Engineer: The target is an ArsR family transcriptional regulator from Mesorhizobium: MVSYVRQRLAEIQADPALRRRPAKPLSFQKQAVVVAKFLAALAHEKRLLTCIHLMDGERTVTDLLARVGGTQHSLSQHLGMLVEMGIVESRAEGRWRYYSCKSEAAKDVIRVLDLLARNNALPAPPSGALERP

The starting antibody Fv, numbered sequentially along each chain, is: VH: QITLKESGPTLVKPTQTLTLTCTVSGFSLTDYGVNWIRQPPGKALEWLGVISKFDGKQYNAAFMSRLTITKDNSKNQVVLTMNNMDPVDTATYYCARQEGLFFFGYFAYWGQGTLVTVSS VL: DIQMTQSPSSLSASVGDRVTITCKASQDVLVFLAWYQQKPGKAPKLLIYDASTRATGVPDRFSGSGYGTDFTFTISSLQPEDIATYFCQQNRRLPLTFGQGTKLEIK

The predicted pose of the binder on its target:
Amino acid sequence: MVSYVRQRLAEIQADPALRRRPAKPLSFQKQAVVVAKFLAALAHEKRLLTCIHLMDGERTVTDLLARVGGTQHSLSQHLGMLVEMGIVESRAEGRWRYYSCKSEAAKDVIRVLDLLARNNALPAPPSGALERP
Amino acid sequence: QITLKESGPTLVKPTQTLTLTCTVSGFSLTDYGVNWIRQPPGKALEWLGVISKFDGKQYNAAFMSRLTITKDNSKNQVVLTMNNMDPVDTATYYCARQEGLFFFGYFAYWGQGTLVTVSS
Amino acid sequence: DIQMTQSPSSLSASVGDRVTITCKASQDVLVFLAWYQQKPGKAPKLLIYDASTRATGVPDRFSGSGYGTDFTFTISSLQPEDIATYFCQQNRRLPLTFGQGTKLEIK
Repeated sequence: MVSYVRQRLAEIQADPALRRRPAKPLSFQKQAVVVAKFLAALAHEKRLLTCIHLMDGERTVTDLLARVGGTQHSLSQHLGMLVEMGIVESRAEGRWRYYSCKSEAAKDVIRVLDLLARNNALPAPPSGALERP
Repeated sequence: QITLKESGPTLVKPTQTLTLTCTVSGFSLTDYGVNWIRQPPGKALEWLGVISKFDGKQYNAAFMSRLTITKDNSKNQVVLTMNNMDPVDTATYYCARQEGLFFFGYFAYWGQGTLVTVSS
Repeated sequence: DIQMTQSPSSLSASVGDRVTITCKASQDVLVFLAWYQQKPGKAPKLLIYDASTRATGVPDRFSGSGYGTDFTFTISSLQPEDIATYFCQQNRRLPLTFGQGTKLEIK
């Protein structure tokens, strides 16, 4: 089986529409900073799970807490980080606040990661990573 | 032995409401979403909508004002309701189990389909 | 909406031939593309998903490749039981959309 990630990277590099032309060295560096900040917003188990549960509809903090776990305070902080990065948005209706995923990039990335995980293509985490406080 | 089966009327008059029931077996509606897809005679398949394992719903905007999808997890049933039927809605209607994440399905398991004819 | 356009619309080939069908998306669908086989009076059968992954139980003569907007489906050695209509489906964006189909016949 051909690795999806390896195939996809080759296809991106070969596709003129996906490559910047003509690109400056600084332009590439700026893209890496933007990409790293976007990935960092998703790089927490609770934030990733929150995005996953927001992809099939709006949810309140109470509904998300039941699905994602943790404390309401920590979940609200995670939601705030996602809103600040433009991944999630909220609207008020009466006394309730509803959250939804608005980032098409986040949807695409999460779906690619799911594809890789389902095909056992992600590297195993380091041995002690899940045991660390 | 995963199965889906569509049931409901095969003849509907214009302006009437179509109600189709998809009965599933071999999997739980809390583990998989179900999509409704139709195929007019001799034409391409058209996606109508989905209800996810988390009860989220999405409808094709072309039909959104006329569609409702509901489910009963305990009865293993997903129900399509489509109002104000017109002869152009004549098609074979399928339910299919959601593969893939969220609403973005591909379909390994289909019902056999039921032809619904809309005429006077 | 992302329109899926297939080529050719119909095709006739001999047993043992290599058959190639193409599918073009009007917008980038990454790898989120599936291929189906449909025989008259039957529901579609999934052959390929995620552009190149064969579904369980699908013979290895069926393959898919591509990404973005241009996708190819290949039958490496046509068999008599492969008479059917073949179509693609994108699942990157809603509404999910299907190609119009390619009718394959045996000479």

Analyst: All structures and outcomes here come from computed predictions of the interface, not from measurements.

Engineer: What does light F32D do in CDR-L1?

Analyst: It brings a large predicted loss. Light Phe32 rests against target Arg111, and with aspartate the antibody has no reliable placement. Arginine's flat end may favor a ring here over an opposite charge.

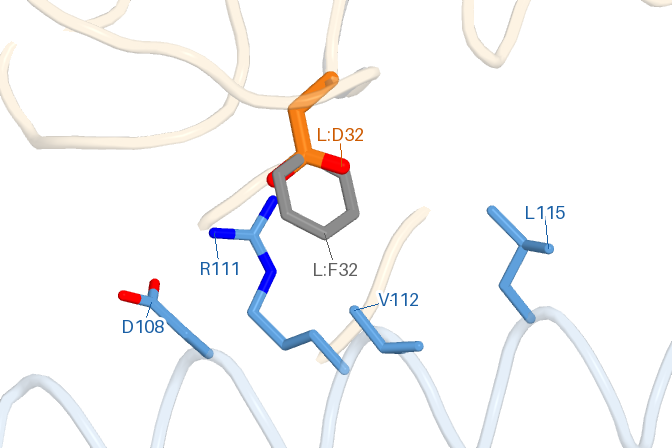
Light F32D overlaid on the earlier pose, with the old side chain gray, the new one orange, and target Asp108, Arg111, Val112 and Leu115 blue. Only one of the repeated predictions is pictured each time, with dashes for its possible hydrogen bonds; the text goes by what most predictions agree on, which may be fewer bonds.

Engineer: And heavy S52M, in CDR-H2?

Analyst: A predicted gain, making this the working design. Methionine gives up serine's hydrogen bond to target Asp56 but still lies against it, while heavy Phe54 reaches target Arg67. The added packing may outweigh the lost bond.

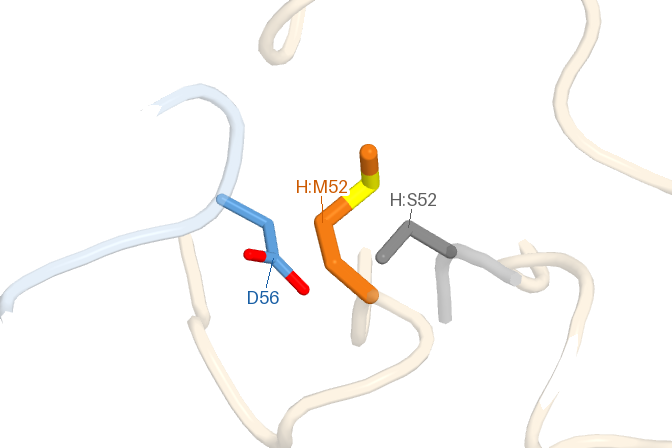
Heavy S52M beside target Asp56.

Engineer: How does light N91Q fare in CDR-L3?

Analyst: The predicted loss is large. Light Asn91 hydrogen-bonds through its backbone to target Arg111, and the variant has no dependable pose. Glutamine's extra length may not fit.

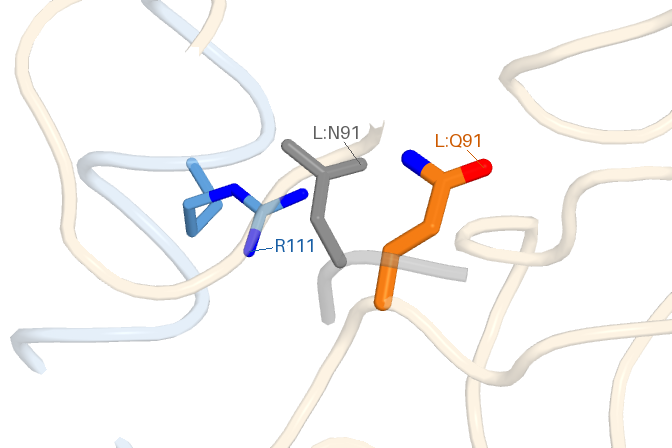
Light N91Q beside target Arg111.

Engineer: What about combining heavy K53Y in CDR-H2, heavy F102Q in CDR-H3 and light N91H?

Analyst: They give a large predicted loss, with no convincing pose. Beforehand, heavy Lys53 grazes target Met55 and Asp56, light Asn91 bonds to target Arg111, and heavy Phe102 covers target Met55, Lys107, Ile110 and Arg111. Polar glutamine may suit that partly greasy patch poorly, but no replacement can be blamed alone.

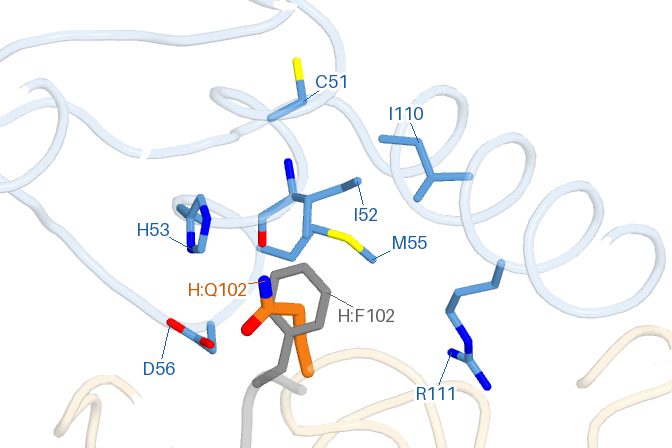
Heavy F102Q among target Ile52, Met55, Ile110 and Arg111.

Engineer: And heavy G56L in CDR-H2 with heavy F104I in CDR-H3?

Analyst: Another large predicted loss, leaving the placement uncertain. Heavy Gly56 shares a backbone hydrogen bond with target Asp56, and heavy Phe104 leans on target Lys107 and Arg111. Leucine could crowd that close backbone approach, though the two effects are not separated.

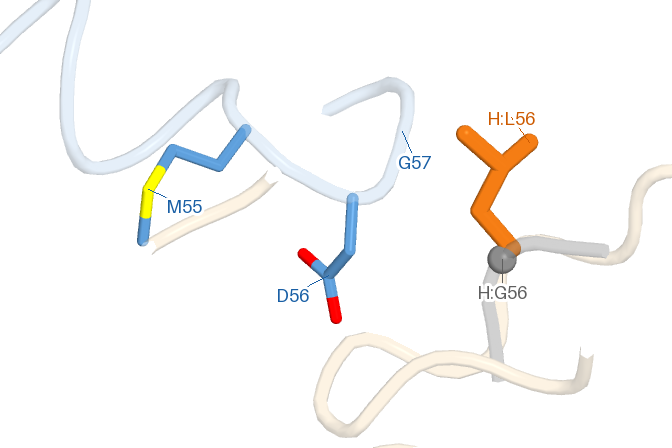
Heavy G56L overlaid on the earlier pose, near target Met55, Asp56 and Gly57.

Engineer: What comes of heavy F103P in CDR-H3 with light L33F in CDR-L1?

Analyst: The pair yields a predicted gain, and both are kept. Heavy position 103 trades target Asp56 for Met55, while light position 33 has no lasting contact either way. The pose shifts, so heavy Lys57 and Gln58 hydrogen-bond to the backbones of target Asp56 and Met55, respectively. Heavy Leu101 leaves target Asp114, and heavy Phe104 leaves target Lys107. Proline may reshape the loop, but its share is unknown.

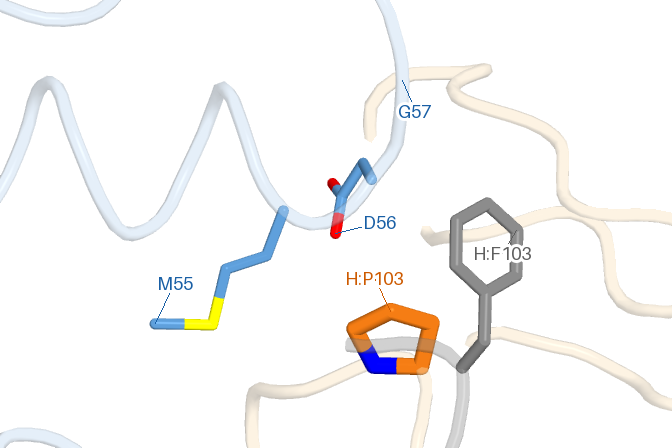
Heavy F103P near target Met55, Asp56 and Gly57.

Engineer: What does heavy F102G do?

Analyst: It produces a predicted gain and joins the working design. The ring touches target Ile52, Met55, Ile110, Arg111 and Asp114, whereas glycine only brushes target Met55 and Asp56. However, heavy Leu101 regains target Asp114, and heavy Phe104 regains target Lys107. Removing bulk apparently lets the neighbors settle.

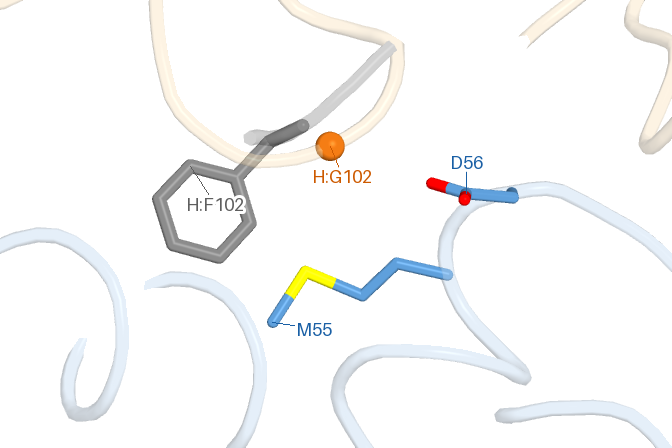
Heavy F102G near target Met55 and Asp56, with the old binder overlaid on the new pose.

Engineer: And heavy F54L, in CDR-H2?

Analyst: The prediction is essentially unchanged, so it is not kept. Leucine retains the contacts with target His53, Arg59 and Arg67, and adds packing and a backbone hydrogen bond at target Asp56. Heavy Lys57 and Gln58 lose their bonds, perhaps cancelling the benefit.

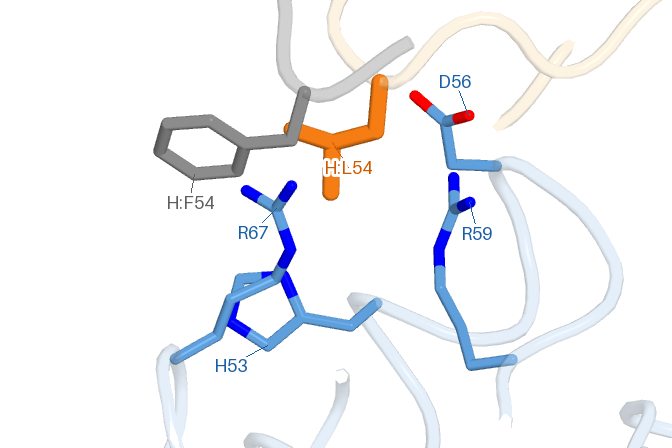
Heavy F54L among target His53, Asp56, Arg59 and Arg67.

Engineer: How about heavy Q58S in CDR-H2, with heavy G102F and P103F?

Analyst: That variant shows a large predicted loss. The restored rings cover target Ile52, Met55, Asp56, Ile110 and Arg111, but serine lacks glutamine's hold on target Met55 and Asp56, and heavy Lys57 loses its backbone bond. Hydrophobic bulk seems not to compensate.

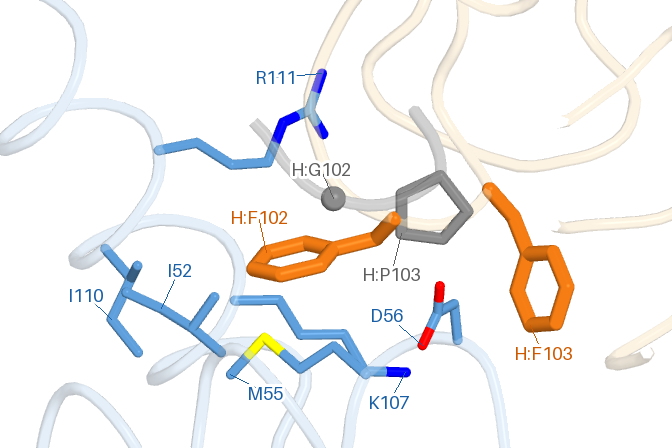
Heavy G102F and P103F with target Ile52, Met55, Asp56, Lys107, Ile110 and Arg111.

Engineer: What of heavy L101F and F104M in CDR-H3, plus light R92Y in CDR-L3?

Analyst: A large predicted loss follows, without a trustworthy pose. All three original residues touch target Arg111. Tyrosine cannot reproduce light Arg92's salt bridge to target Asp108, and phenylalanine may crowd heavy Leu101's place by target Ile52 and Ile110. The cause remains unresolved.

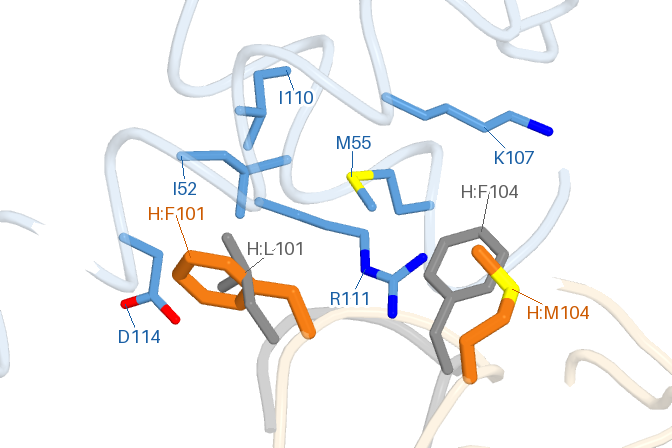
Heavy L101F and F104M with target Ile52, Met55, Lys107, Ile110, Arg111 and Asp114.

Engineer: And light N91D?

Analyst: It comes out as a predicted loss. Aspartate keeps the backbone bond to target Arg111 and adds a salt bridge, but heavy Lys57 and Gln58 let go of target Met55 and Asp56. A local charge pair may cost more elsewhere than it earns.

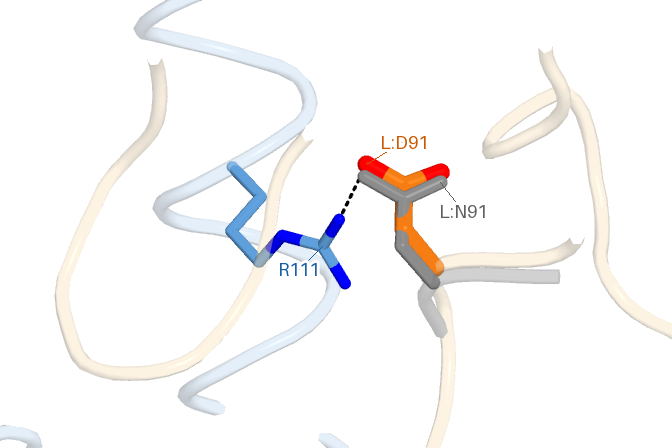
Light N91D beside target Arg111.

Engineer: What happens with heavy M52Y and G102H?

Analyst: The result is a large predicted loss, with no settled pose. Heavy Met52 and Gly102 both sit near target Asp56, so either new ring, or both, could overfill that space.

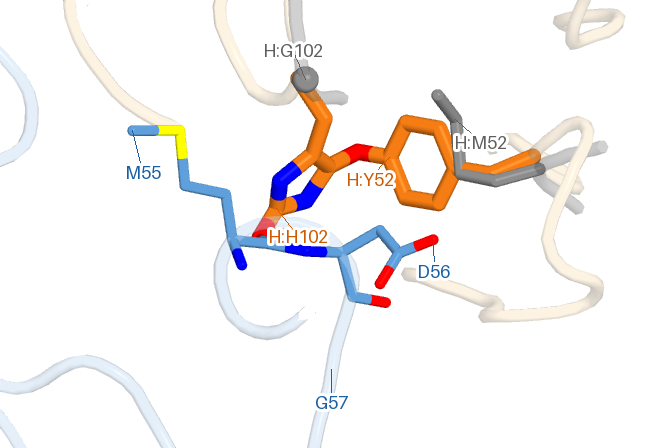
Heavy G102H and M52Y near target Met55, Asp56 and Gly57.

Engineer: How do heavy F54L, Q58H and F104Y fare together?

Analyst: They make a predicted gain, and all enter the working design. Leucine again adds contacts with target Asp56. Histidine bonds to the backbone of target Asp56 instead of Met55. Tyrosine keeps the ring's packing on target Lys107 and Arg111 and adds a hydrogen bond to that lysine. Heavy Gly56 also replaces heavy Lys57 in bonding to target Asp56. This polar network may explain the gain, since F54L alone is neutral.

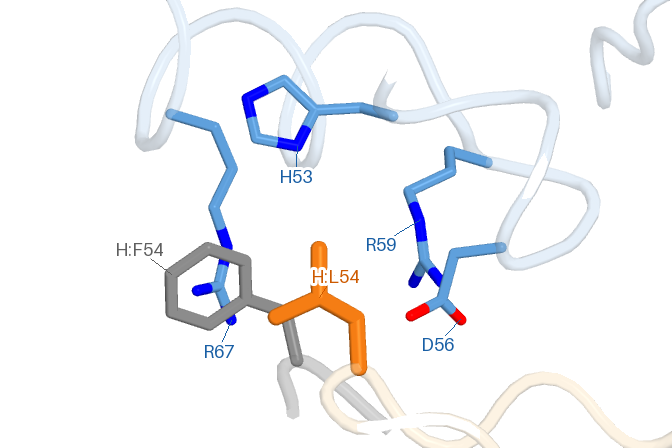
Heavy F54L with target His53, Asp56, Arg59 and Arg67.

Engineer: What about light V31W, in CDR-L1?

Analyst: No appreciable change is predicted, and valine stays. It skims target Leu115, whereas tryptophan reaches target Met1. Contact with a chain end may be worth little.

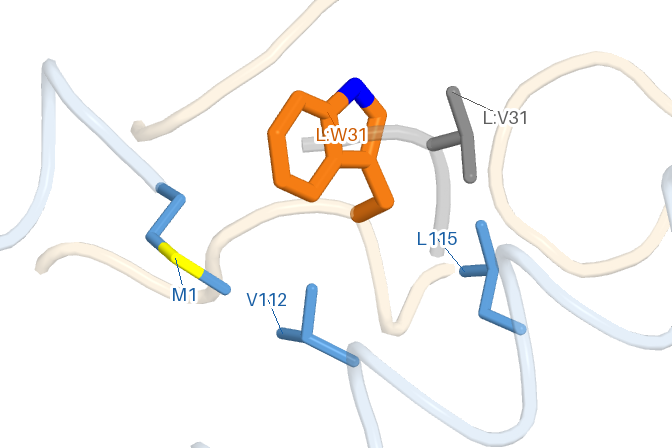
Light V31W with target Met1, Val112 and Leu115.

Engineer: And heavy P103G?

Analyst: That is a predicted loss. Proline's contact with target Met55 disappears, although heavy Tyr104 picks it up. Heavy Leu54 and Gly56 lose backbone bonds to target Asp56, and heavy Leu101 leaves target Ile52. Proline's rigidity plausibly supports those surrounding contacts.

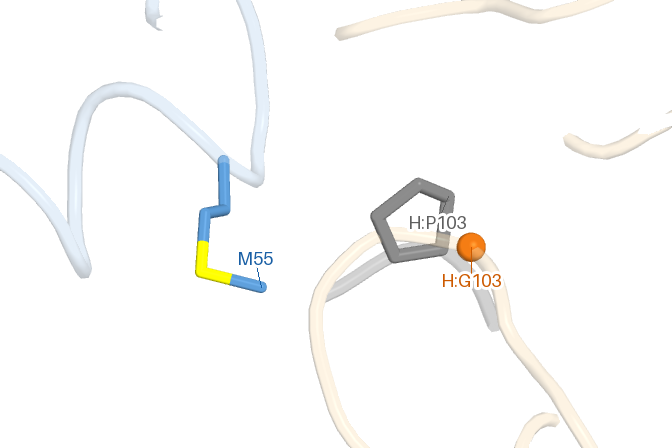
Heavy P103G beside target Met55.

Engineer: What does heavy Y104A do?

Analyst: The prediction stays about level, and tyrosine remains. Alanine gives up the hydrogen bond to target Lys107 and the packing on target Lys107 and Arg111, but its backbone bonds to that arginine. The ring appears dispensable in this setting.

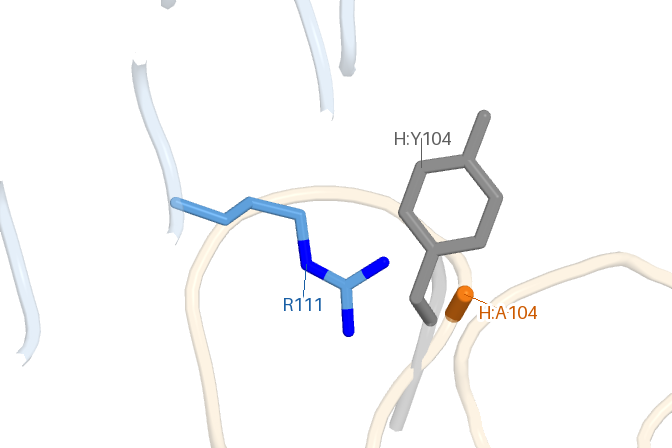
Heavy Y104A near target Arg111, with the old binder overlaid on the new pose.

Engineer: And heavy L101I with light V31P?

Analyst: It is roughly a predicted tie, so neither is kept. Isoleucine holds target Ile110, Arg111 and Asp114 but misses Ile52, while proline sits more firmly on target Leu115 than valine does. These effects may be small or may offset each other.

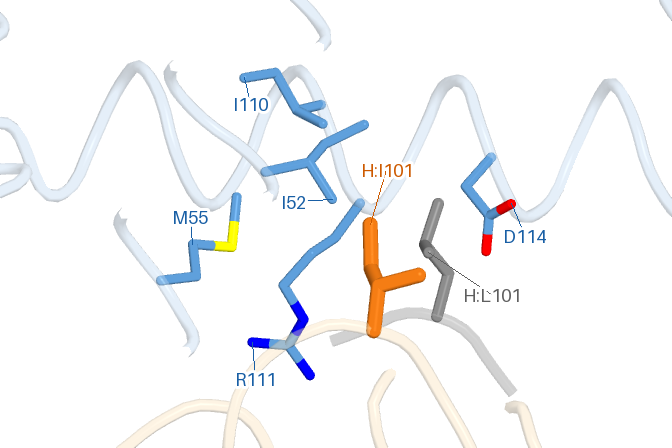
Heavy L101I among target Ile52, Met55, Ile110, Arg111 and Asp114.

Engineer: Which design is best overall?

Analyst: The one carrying heavy S52M, F54L, Q58H, F102G, F103P and F104Y with light L33F. It has a confidently modelled interface and a large predicted gain over the start: VH: QITLKESGPTLVKPTQTLTLTCTVSGFSLTDYGVNWIRQPPGKALEWLGVIMKLDGKHYNAAFMSRLTITKDNSKNQVVLTMNNMDPVDTATYYCARQEGLGPYGYFAYWGQGTLVTVSS VL: DIQMTQSPSSLSASVGDRVTITCKASQDVLVFFAWYQQKPGKAPKLLIYDASTRATGVPDRFSGSGYGTDFTFTISSLQPEDIATYFCQQNRRLPLTFGQGTKLEIK

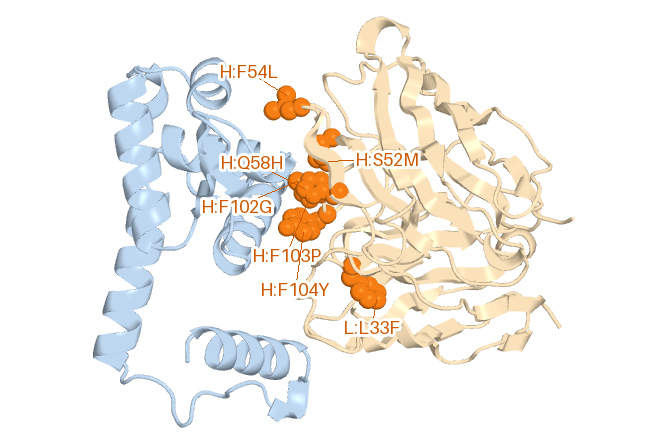
The final complex, with the target pale blue, the binder pale orange and side chains that differ from the start as orange spheres.

Engineer: What does this target want from a binder?

Analyst: The predictions favor holding two patches. Around target Arg111, they favor an aromatic ring at light 32, asparagine at light 91 and a branched hydrophobic side chain at heavy 101. Complementary charges flank this patch: light Arg92 and Arg93 meet target Asp108, light Arg93 also meets target Glu104, and light Asp50 meets target Arg118, though none is tested alone.

Around target Met55 and Asp56, they favor methionine at heavy 52, a close CDR-H2 hydrogen-bond network that includes heavy Leu54, Gly56 and His58, and a compact glycine and proline at heavy 102 and 103. Light 31 and heavy 104 tolerate some variety.

The predictions disfavor aspartate at light 32, glutamine or aspartate at light 91, glycine at heavy 103, and the combinations that add bulk at heavy 56 or 102. They tend to reward a new contact only when the rest of the interface stays well seated.